# Side-chain replacements in a minibinder against RuvC

Target, the Holliday junction resolvase RuvC from Bacteroidota: MPKPKNNLVFSVYPNSSGFGFVYMAGPRKLIDFGSVRISPINNRKVMDRIKKAIEYFQPLILVVQDPKGRTSRTGKRVKRLISNISKYATQNNLTVTQYSRDRIREVFEQFGVVTKYEISQVLITEFKELERKSPKPRKLWTSEDRNMAIFDALSLALTWYYLNE

Starting binder, 87 residues: SLREELASKLREVIKAIREEEDFNDSSLEQVIALPAVAFSLGMSGKYADKDKMRRDLEKLRELARKEGNEERAKAISEMIELLDKIQ

Backbone model:
Amino acid sequence: MPKPKNNLVFSVYPNSSGFGFVYMAGPRKLIDFGSVRISPINNRKVMDRIKKAIEYFQPLILVVQDPKGRTSRTGKRVKRLISNISKYATQNNLTVTQYSRDRIREVFEQFGVVTKYEISQVLITEFKELERKSPKPRKLWTSEDRNMAIFDALSLALTWYYLNE
Amino acid sequence: SLREELASKLREVIKAIREEEDFNDSSLEQVIALPAVAFSLGMSGKYADKDKMRRDLEKLRELARKEGNEERAKAISEMIELLDKIQ
Repeated sequence: MPKPKNNLVFSVYPNSSGFGFVYMAGPRKLIDFGSVRISPINNRKVMDRIKKAIEYFQPLILVVQDPKGRTSRTGKRVKRLISNISKYATQNNLTVTQYSRDRIREVFEQFGVVTKYEISQVLITEFKELERKSPKPRKLWTSEDRNMAIFDALSLALTWYYLNE
Repeated sequence: SLREELASKLREVIKAIREEEDFNDSSLEQVIALPAVAFSLGMSGKYADKDKMRRDLEKLRELARKEGNEERAKAISEMIELLDKIQ
């Protein structure tokens, strides 16, 4: 029996309406994914859902966005939520890694990708199970597609695999 | 290494496409397809799907030839040669 890999990654990307997530067993092994909406938005309810996901998936690594990056546009509620997620994960012996949007962009720029929409389309090419979650292109005057959070979470997880392989 | 050389060539071609003044639907297709090849190369390590990467590059070479872009077609041919040498 081969030994279990130490690369079970749970990635969470909180946003204004809930969070996106992915669970991966390798850089090409997407096990589960989703975009969770919580209305009205409430950090306690979000934490409850994330705790249940961690209990269910039993990951080794948790990846989340960096709440304190200089270019961060993350609001106070979400920054507090990320801190709570990181604390919970550390208390439960998970390895916690945080990446800024700039760090993620640097990694994907090495593949020649510029925009979040382009990233989502490249990722759909490589993870066919995401085809029906394809976000619509964002117009200047419209909000971001809800499904984009899945690709934000996937980008976080893939950044971890790229930097740690 | 051959992997680094291929990755560098992919980035050069992608940059050239993005800088074109006549950016069109074909250009958009290429700035998704070429980065997908680069992603497969960089993220999959030794387990990359070389057959898929080769097929994607061959389609892009055919597209470049149909558009009369012989310089890009030659660059893609060089990418395919590098890919075939990677173990």

The site comprised a largely helical stretch of the target from Phe108 to Glu126, including the Gly112–Val114 loop, along with Arg28, Leu158 and Tyr162. The binder met it mainly through helix 2. All structures, and all gains or losses in binding, were computed rather than measured.

## Round 1: Ala38→Leu, Ser44→Glu, Lys52→Asn

Binder Ala38 rested on target Phe111, Ser44 hydrogen-bonded to target Arg28, and Lys52 formed a salt bridge with target Glu126. Replacing all three brought a predicted impairment of binding. The variant could not be placed reliably, leaving the cause unclear.

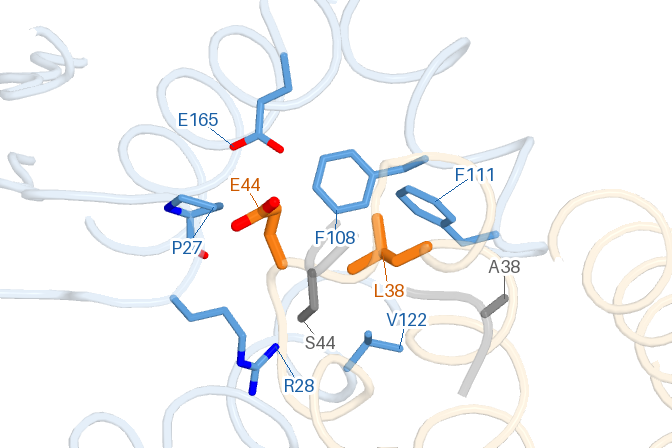
Ala38→Leu and Ser44→Glu overlaid on the earlier pose near target Phe111 and Arg28, with old side chains gray, new ones orange and target residues blue. Throughout, dashed lines are the polar contacts of just the one model drawn; the text goes by what most predictions agree on, which may be fewer bonds.

## Round 2: Ala36→Leu, Ser40→Gly

Binder Ala36 lay against target Thr125, while Ser40 grazed target Glu126. Predicted affinity worsened. No dependable pose emerged, but leucine may have been too bulky, or glycine may have loosened the helix.

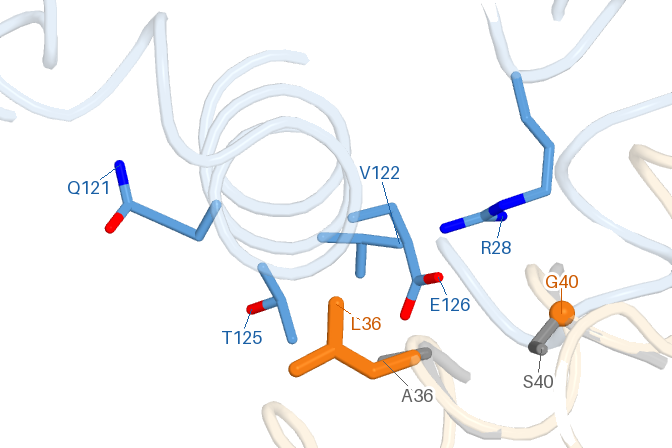
Ala36→Leu and Ser40→Gly overlaid on the earlier pose near target Thr125 and Glu126.

## Round 3: Arg18→Met, Ser40→Val

Binder Arg18, in helix 1, hydrogen-bonded to the target's Gly112 backbone, touched Val114 and paired with Glu118; Ser40 lay beside target Glu126. The new sequence was predicted to bind more loosely. Its pose was uncertain, though methionine could supply neither of arginine's polar interactions.

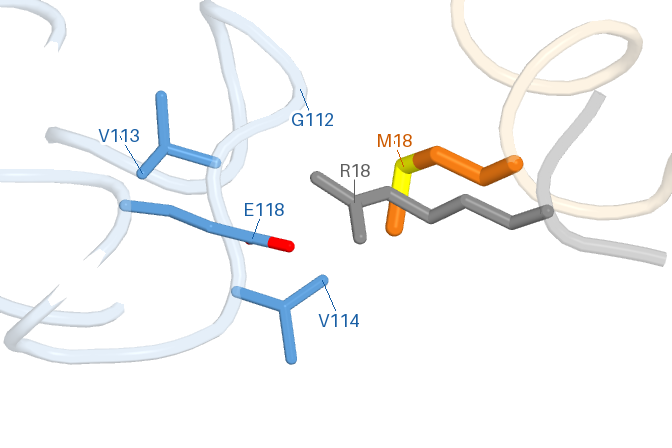
Arg18→Met overlaid on the earlier pose near target Gly112, Val114 and Glu118.

## Round 4: Pro35→Arg, Lys52→Val

Binder Pro35 sat against target Gly112 and Val113, and Lys52 paired with target Glu126. When introduced together, the replacements impaired modelled binding. The placement was unreliable, but arginine may have been too large for the space beside the loop.

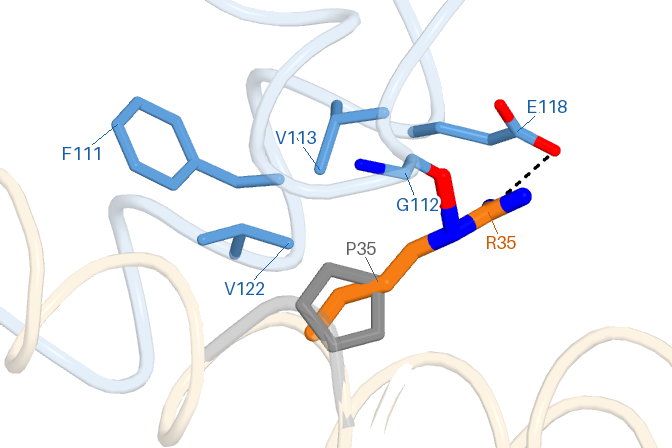
Pro35→Arg near target Gly112 and Val113.

## Round 5: Ser40→Ala, Lys52→Gln

Binder Ser40 and Lys52 both met target Glu126, one glancingly and the other through a salt bridge. Predicted binding afterwards was about the same, so neither was carried forward. The result hinted that lysine's charge was dispensable, although the pose was uncertain.

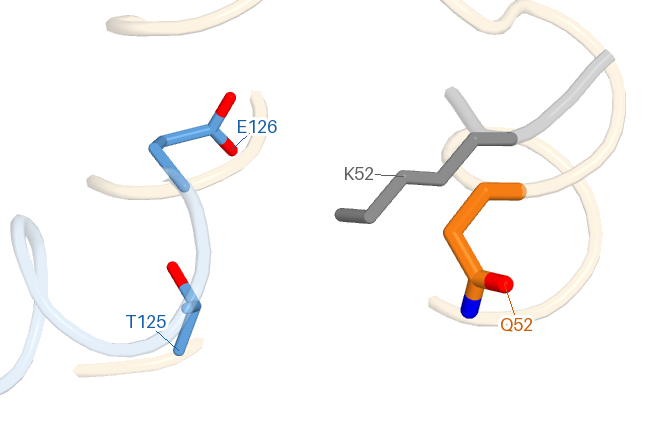
Lys52→Gln near target Thr125 and Glu126.

## Round 6: Arg18→Trp, Gly42→Asp

Binder Arg18 linked target Gly112, Val114 and Glu118, while Gly42 brushed target Phe111 and Tyr162. The binder bearing both replacements underperformed the current lead in prediction and had no trustworthy pose. Losing arginine's polar bonds or placing a charge beside aromatic rings could each have been costly.

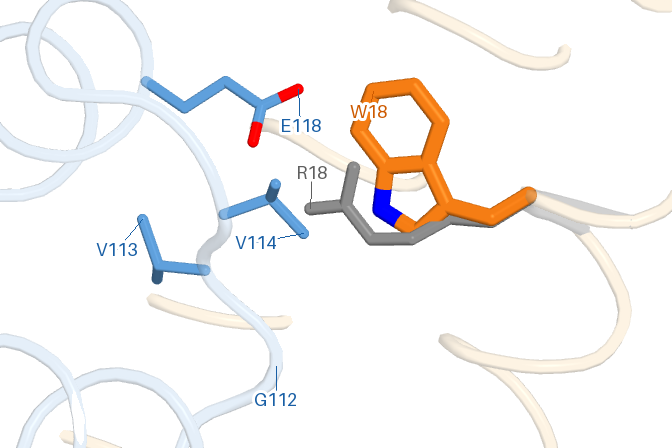
Arg18→Trp overlaid on the earlier pose near target Gly112 and Glu118.

## Round 7: Arg18→Ile, Met43→Asn

Binder Arg18 held target Gly112 and Glu118, and Met43 nestled against target Phe111, Leu158 and Tyr162. What followed the change was a predicted loss of binding. No firm pose was available, but isoleucine could not pair with an acid, and asparagine seemed ill suited to a hydrophobic patch.

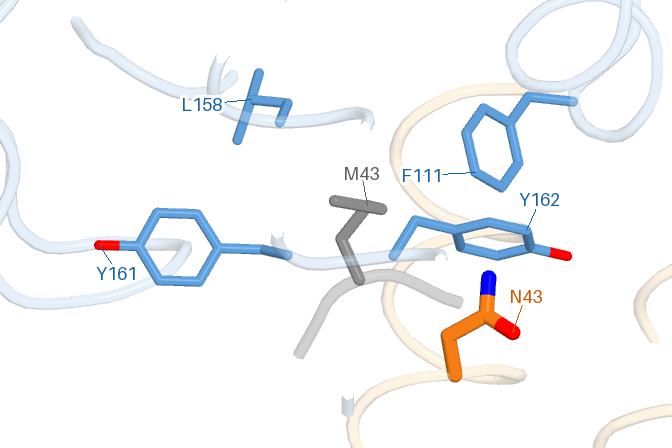
Met43→Asn overlaid on the earlier pose near target Phe111, Leu158 and Tyr162.

## Round 8: Pro35→Ala, Ala38→Tyr

Binder Pro35 contacted target Gly112 and Val113, and Ala38 contacted target Phe111. Predicted affinity improved greatly, and this variant became the current lead.

Ala35 only skimmed target Phe111, Val113 and Val122. Tyr38 lay against target Gln110 and Phe111 and hydrogen-bonded to the Gln110 backbone. Elsewhere, binder Leu28 reached target Glu118, and Arg18 lost touch with target Val114. Removing proline may have steadied helix 2, and tyrosine added contact surface, but their contributions could not be separated.

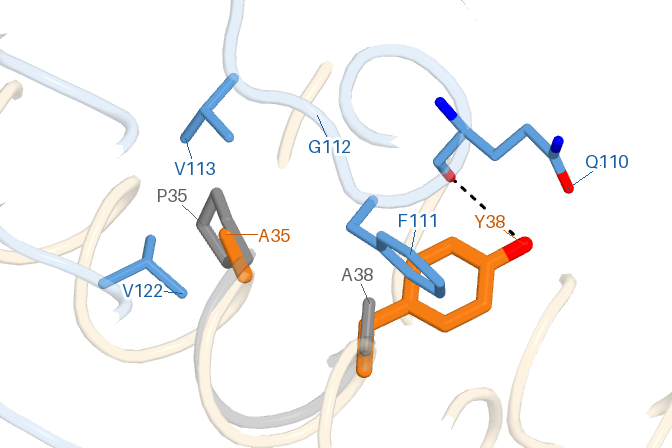
Pro35→Ala and Ala38→Tyr near target Gln110, Phe111 and Val113.

## Round 9: Leu28→Arg, Glu29→Lys

Binder Leu28 leaned on target Glu118, whereas Glu29 had no lasting target contact. The sequence containing both replacements was predicted to bind more tightly and became the current lead.

The binder's new Arg28 formed a salt bridge with target Glu118, while Lys29 found no steady partner. Giving the acid a positive neighbour was the likelier explanation, although Lys29 could have helped through overall charge.

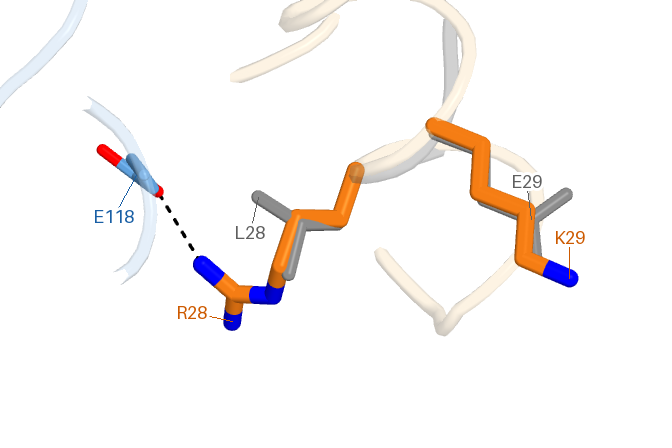
Binder Leu28→Arg and Glu29→Lys, with target Glu118.

## Round 10: Ser40→Asp, Arg55→Lys

In the current lead, binder Ser40 hydrogen-bonded to target Arg28, and Arg55, in helix 3, made no steady target contact. Introducing the pair impaired predicted binding.

Asp40 formed a salt bridge with target Arg28 but also sat near the negative charge of target Glu126, so repulsion may have offset attraction. Lys55 gained no contact, though an indirect effect remained possible.

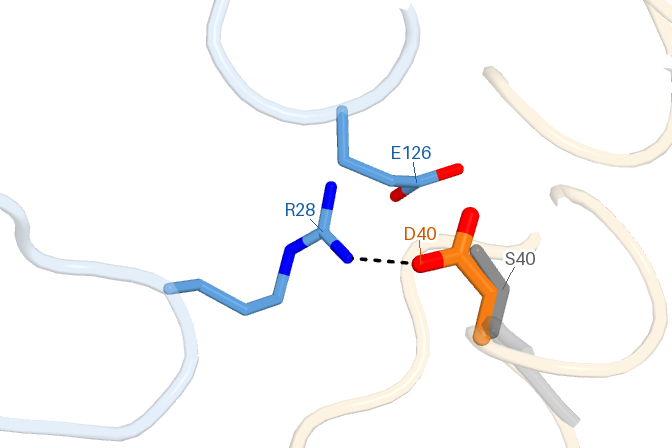
Ser40→Asp near target Arg28 and Glu126.

## Round 11: Ser40→Asp, Met43→Phe, Met79→Ala

Binder Ser40 bonded to target Arg28, Met43 lay on target Leu158 and Tyr162, and Met79, in helix 4, had no stable target contact. Binding after these replacements was computed to be weaker.

Asp40 again met both target charges. Phe43 kept methionine's partners and added target Pro27 and Tyr161, while Ala79 gained none. The contacts did not explain the loss; the rigid ring may have fitted poorly, or alanine may have weakened the binder's own packing.

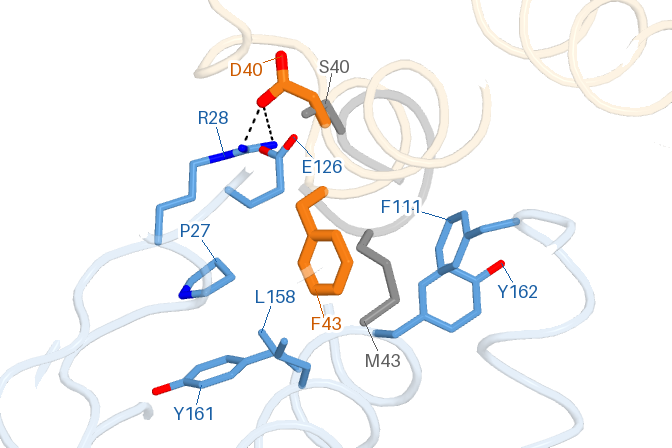
Met43→Phe and Ser40→Asp near target Arg28, Glu126, Leu158 and Tyr162.

## Round 12: Ala36→Ile, Met43→Phe, Ser44→Gly

Binder Ala36 touched target Thr125, Met43 touched target Leu158 and Tyr162, and Ser44 touched target Arg28. The variant was predicted to fall far short of the current lead.

Ile36 added target Val122, Phe43 added target Pro27 and Phe111, and Gly44 scarcely reached target Arg28. Binder Phe39 gained target Leu123, but Ile32 lost target Val122 and Lys52 lost its bridge to target Glu126. The two bulkier side chains may have shifted helix 2.

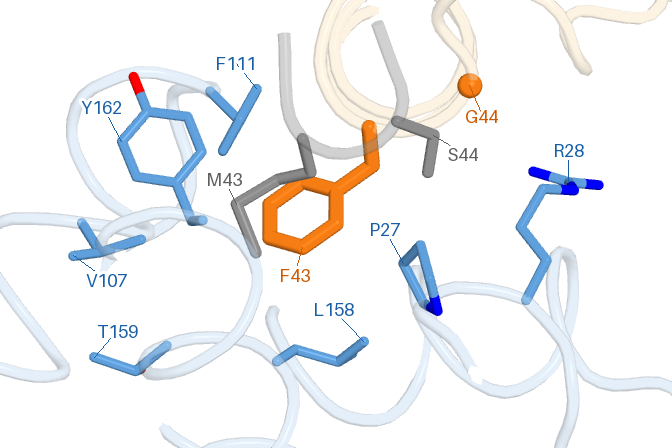
Met43→Phe and Ser44→Gly near target Pro27, Arg28, Phe111 and Tyr162.

## Round 13: Ile14→Arg, Ile32→Ala, Ala48→Ser

Binder Ile14 covered target Gly112, Ile32 lay across target Gln121 and Val122, and Ala48, in a loop, had no persistent target contact. A large predicted impairment followed. The pose was unresolved, but losing two hydrophobic contacts was a plausible cause.

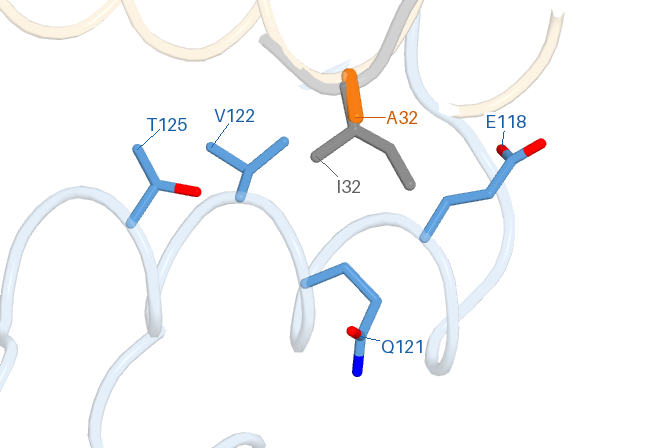
Ile32→Ala near target Gln121 and Val122.

## Round 14: Arg11→Lys, Ser40→Asp, Tyr47→Phe

Binder Arg11 had no steady partner on the target, Ser40 hydrogen-bonded to target Arg28, and Tyr47, in a loop, grazed that same arginine. Modelled affinity worsened.

Lys11 made no lasting contact, and Asp40 again paired with target Arg28 close to Glu126. Phe47 pressed against that arginine and formed a backbone hydrogen bond to it. These contacts offered no clear explanation.

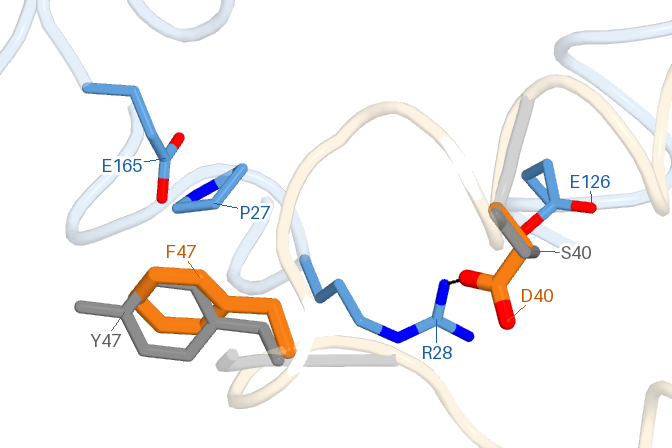
Ser40→Asp and Tyr47→Phe near target Arg28 and Glu126.

## Round 15: Tyr38→Ala, Ser40→Asp, Ser44→Gly

Binder Tyr38 now rested only on target Phe111, while Ser40 hydrogen-bonded to target Arg28 and Ser44 leaned against it. The new sequence was predicted to bind more tightly and became the current lead.

Ala38 kept the Phe111 contact, Asp40 bridged to target Arg28 while remaining near Glu126, and Gly44 had no steady contact. Binder Arg11, Ala35 and Phe39 gained packing against target Gln110, Val113 and Leu123, respectively. Smaller side chains may have let helix 2 settle better. Asp40 and Gly44 had both appeared in poorer variants, so their value probably depended on context.

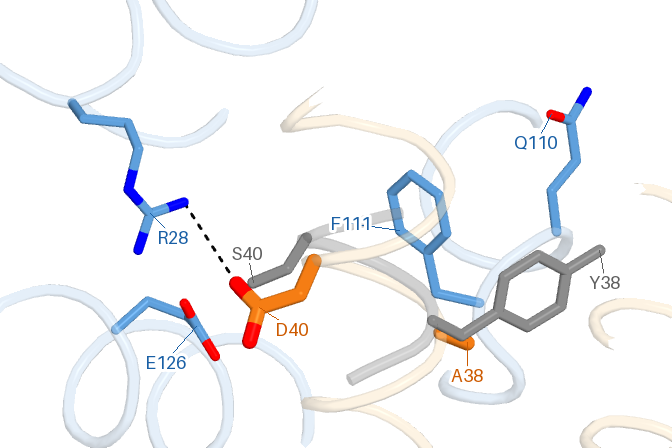
Ser40→Asp and Tyr38→Ala near target Arg28, Phe111 and Glu126.

## The resulting design

The round 15 variant was best overall, with a confidently modelled interface and far better predicted binding than the start. It carried Leu28→Arg, Glu29→Lys, Pro35→Ala, Ser40→Asp and Ser44→Gly, with position 38 back at alanine.

Final binder: SLREELASKLREVIKAIREEEDFNDSSRKQVIALAAVAFDLGMGGKYADKDKMRRDLEKLRELARKEGNEERAKAISEMIELLDKIQ

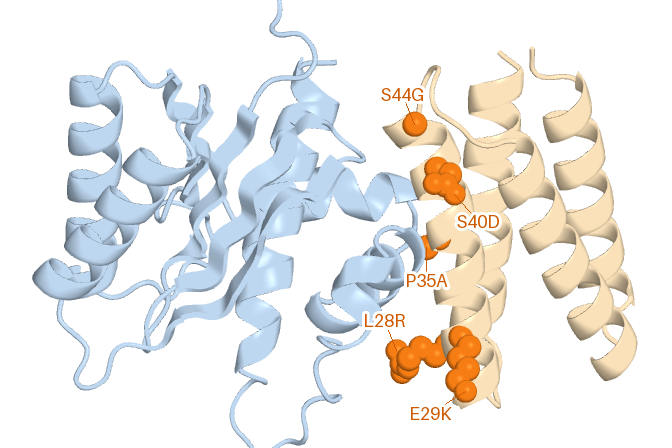
The final complex, with the target pale blue, the binder pale orange and side chains that differ from the start as orange spheres.

## What this target wants

The predictions favored a hydrophobic face on helix 2. Binder Phe39, never varied, sat at its centre against target Phe108, Phe111, Val122, Leu123, Glu126 and Leu158. It was flanked by Ile32 on target Gln121 and Val122 and flexible Met43 on target Leu158 and Tyr162, with Ile14 from helix 1 covering target Gly112. Alanine suited binder positions 35, 36 and 38, although 38 also accommodated tyrosine.

Around this face, the predictions favored arginines at binder positions 18 and 28 to pair with target Glu118, the former also bonding to the Gly112 backbone. Binder Asp40 paired with target Arg28 but lay near Glu126, and accompanied a gain only alongside Ala38 and Gly44.

The models argued against removing binder Arg18, stripping both isoleucines, enlarging position 36, or putting arginine at 35 or asparagine or phenylalanine at 43. Each was tried only with other replacements, so these cautions remained inferences.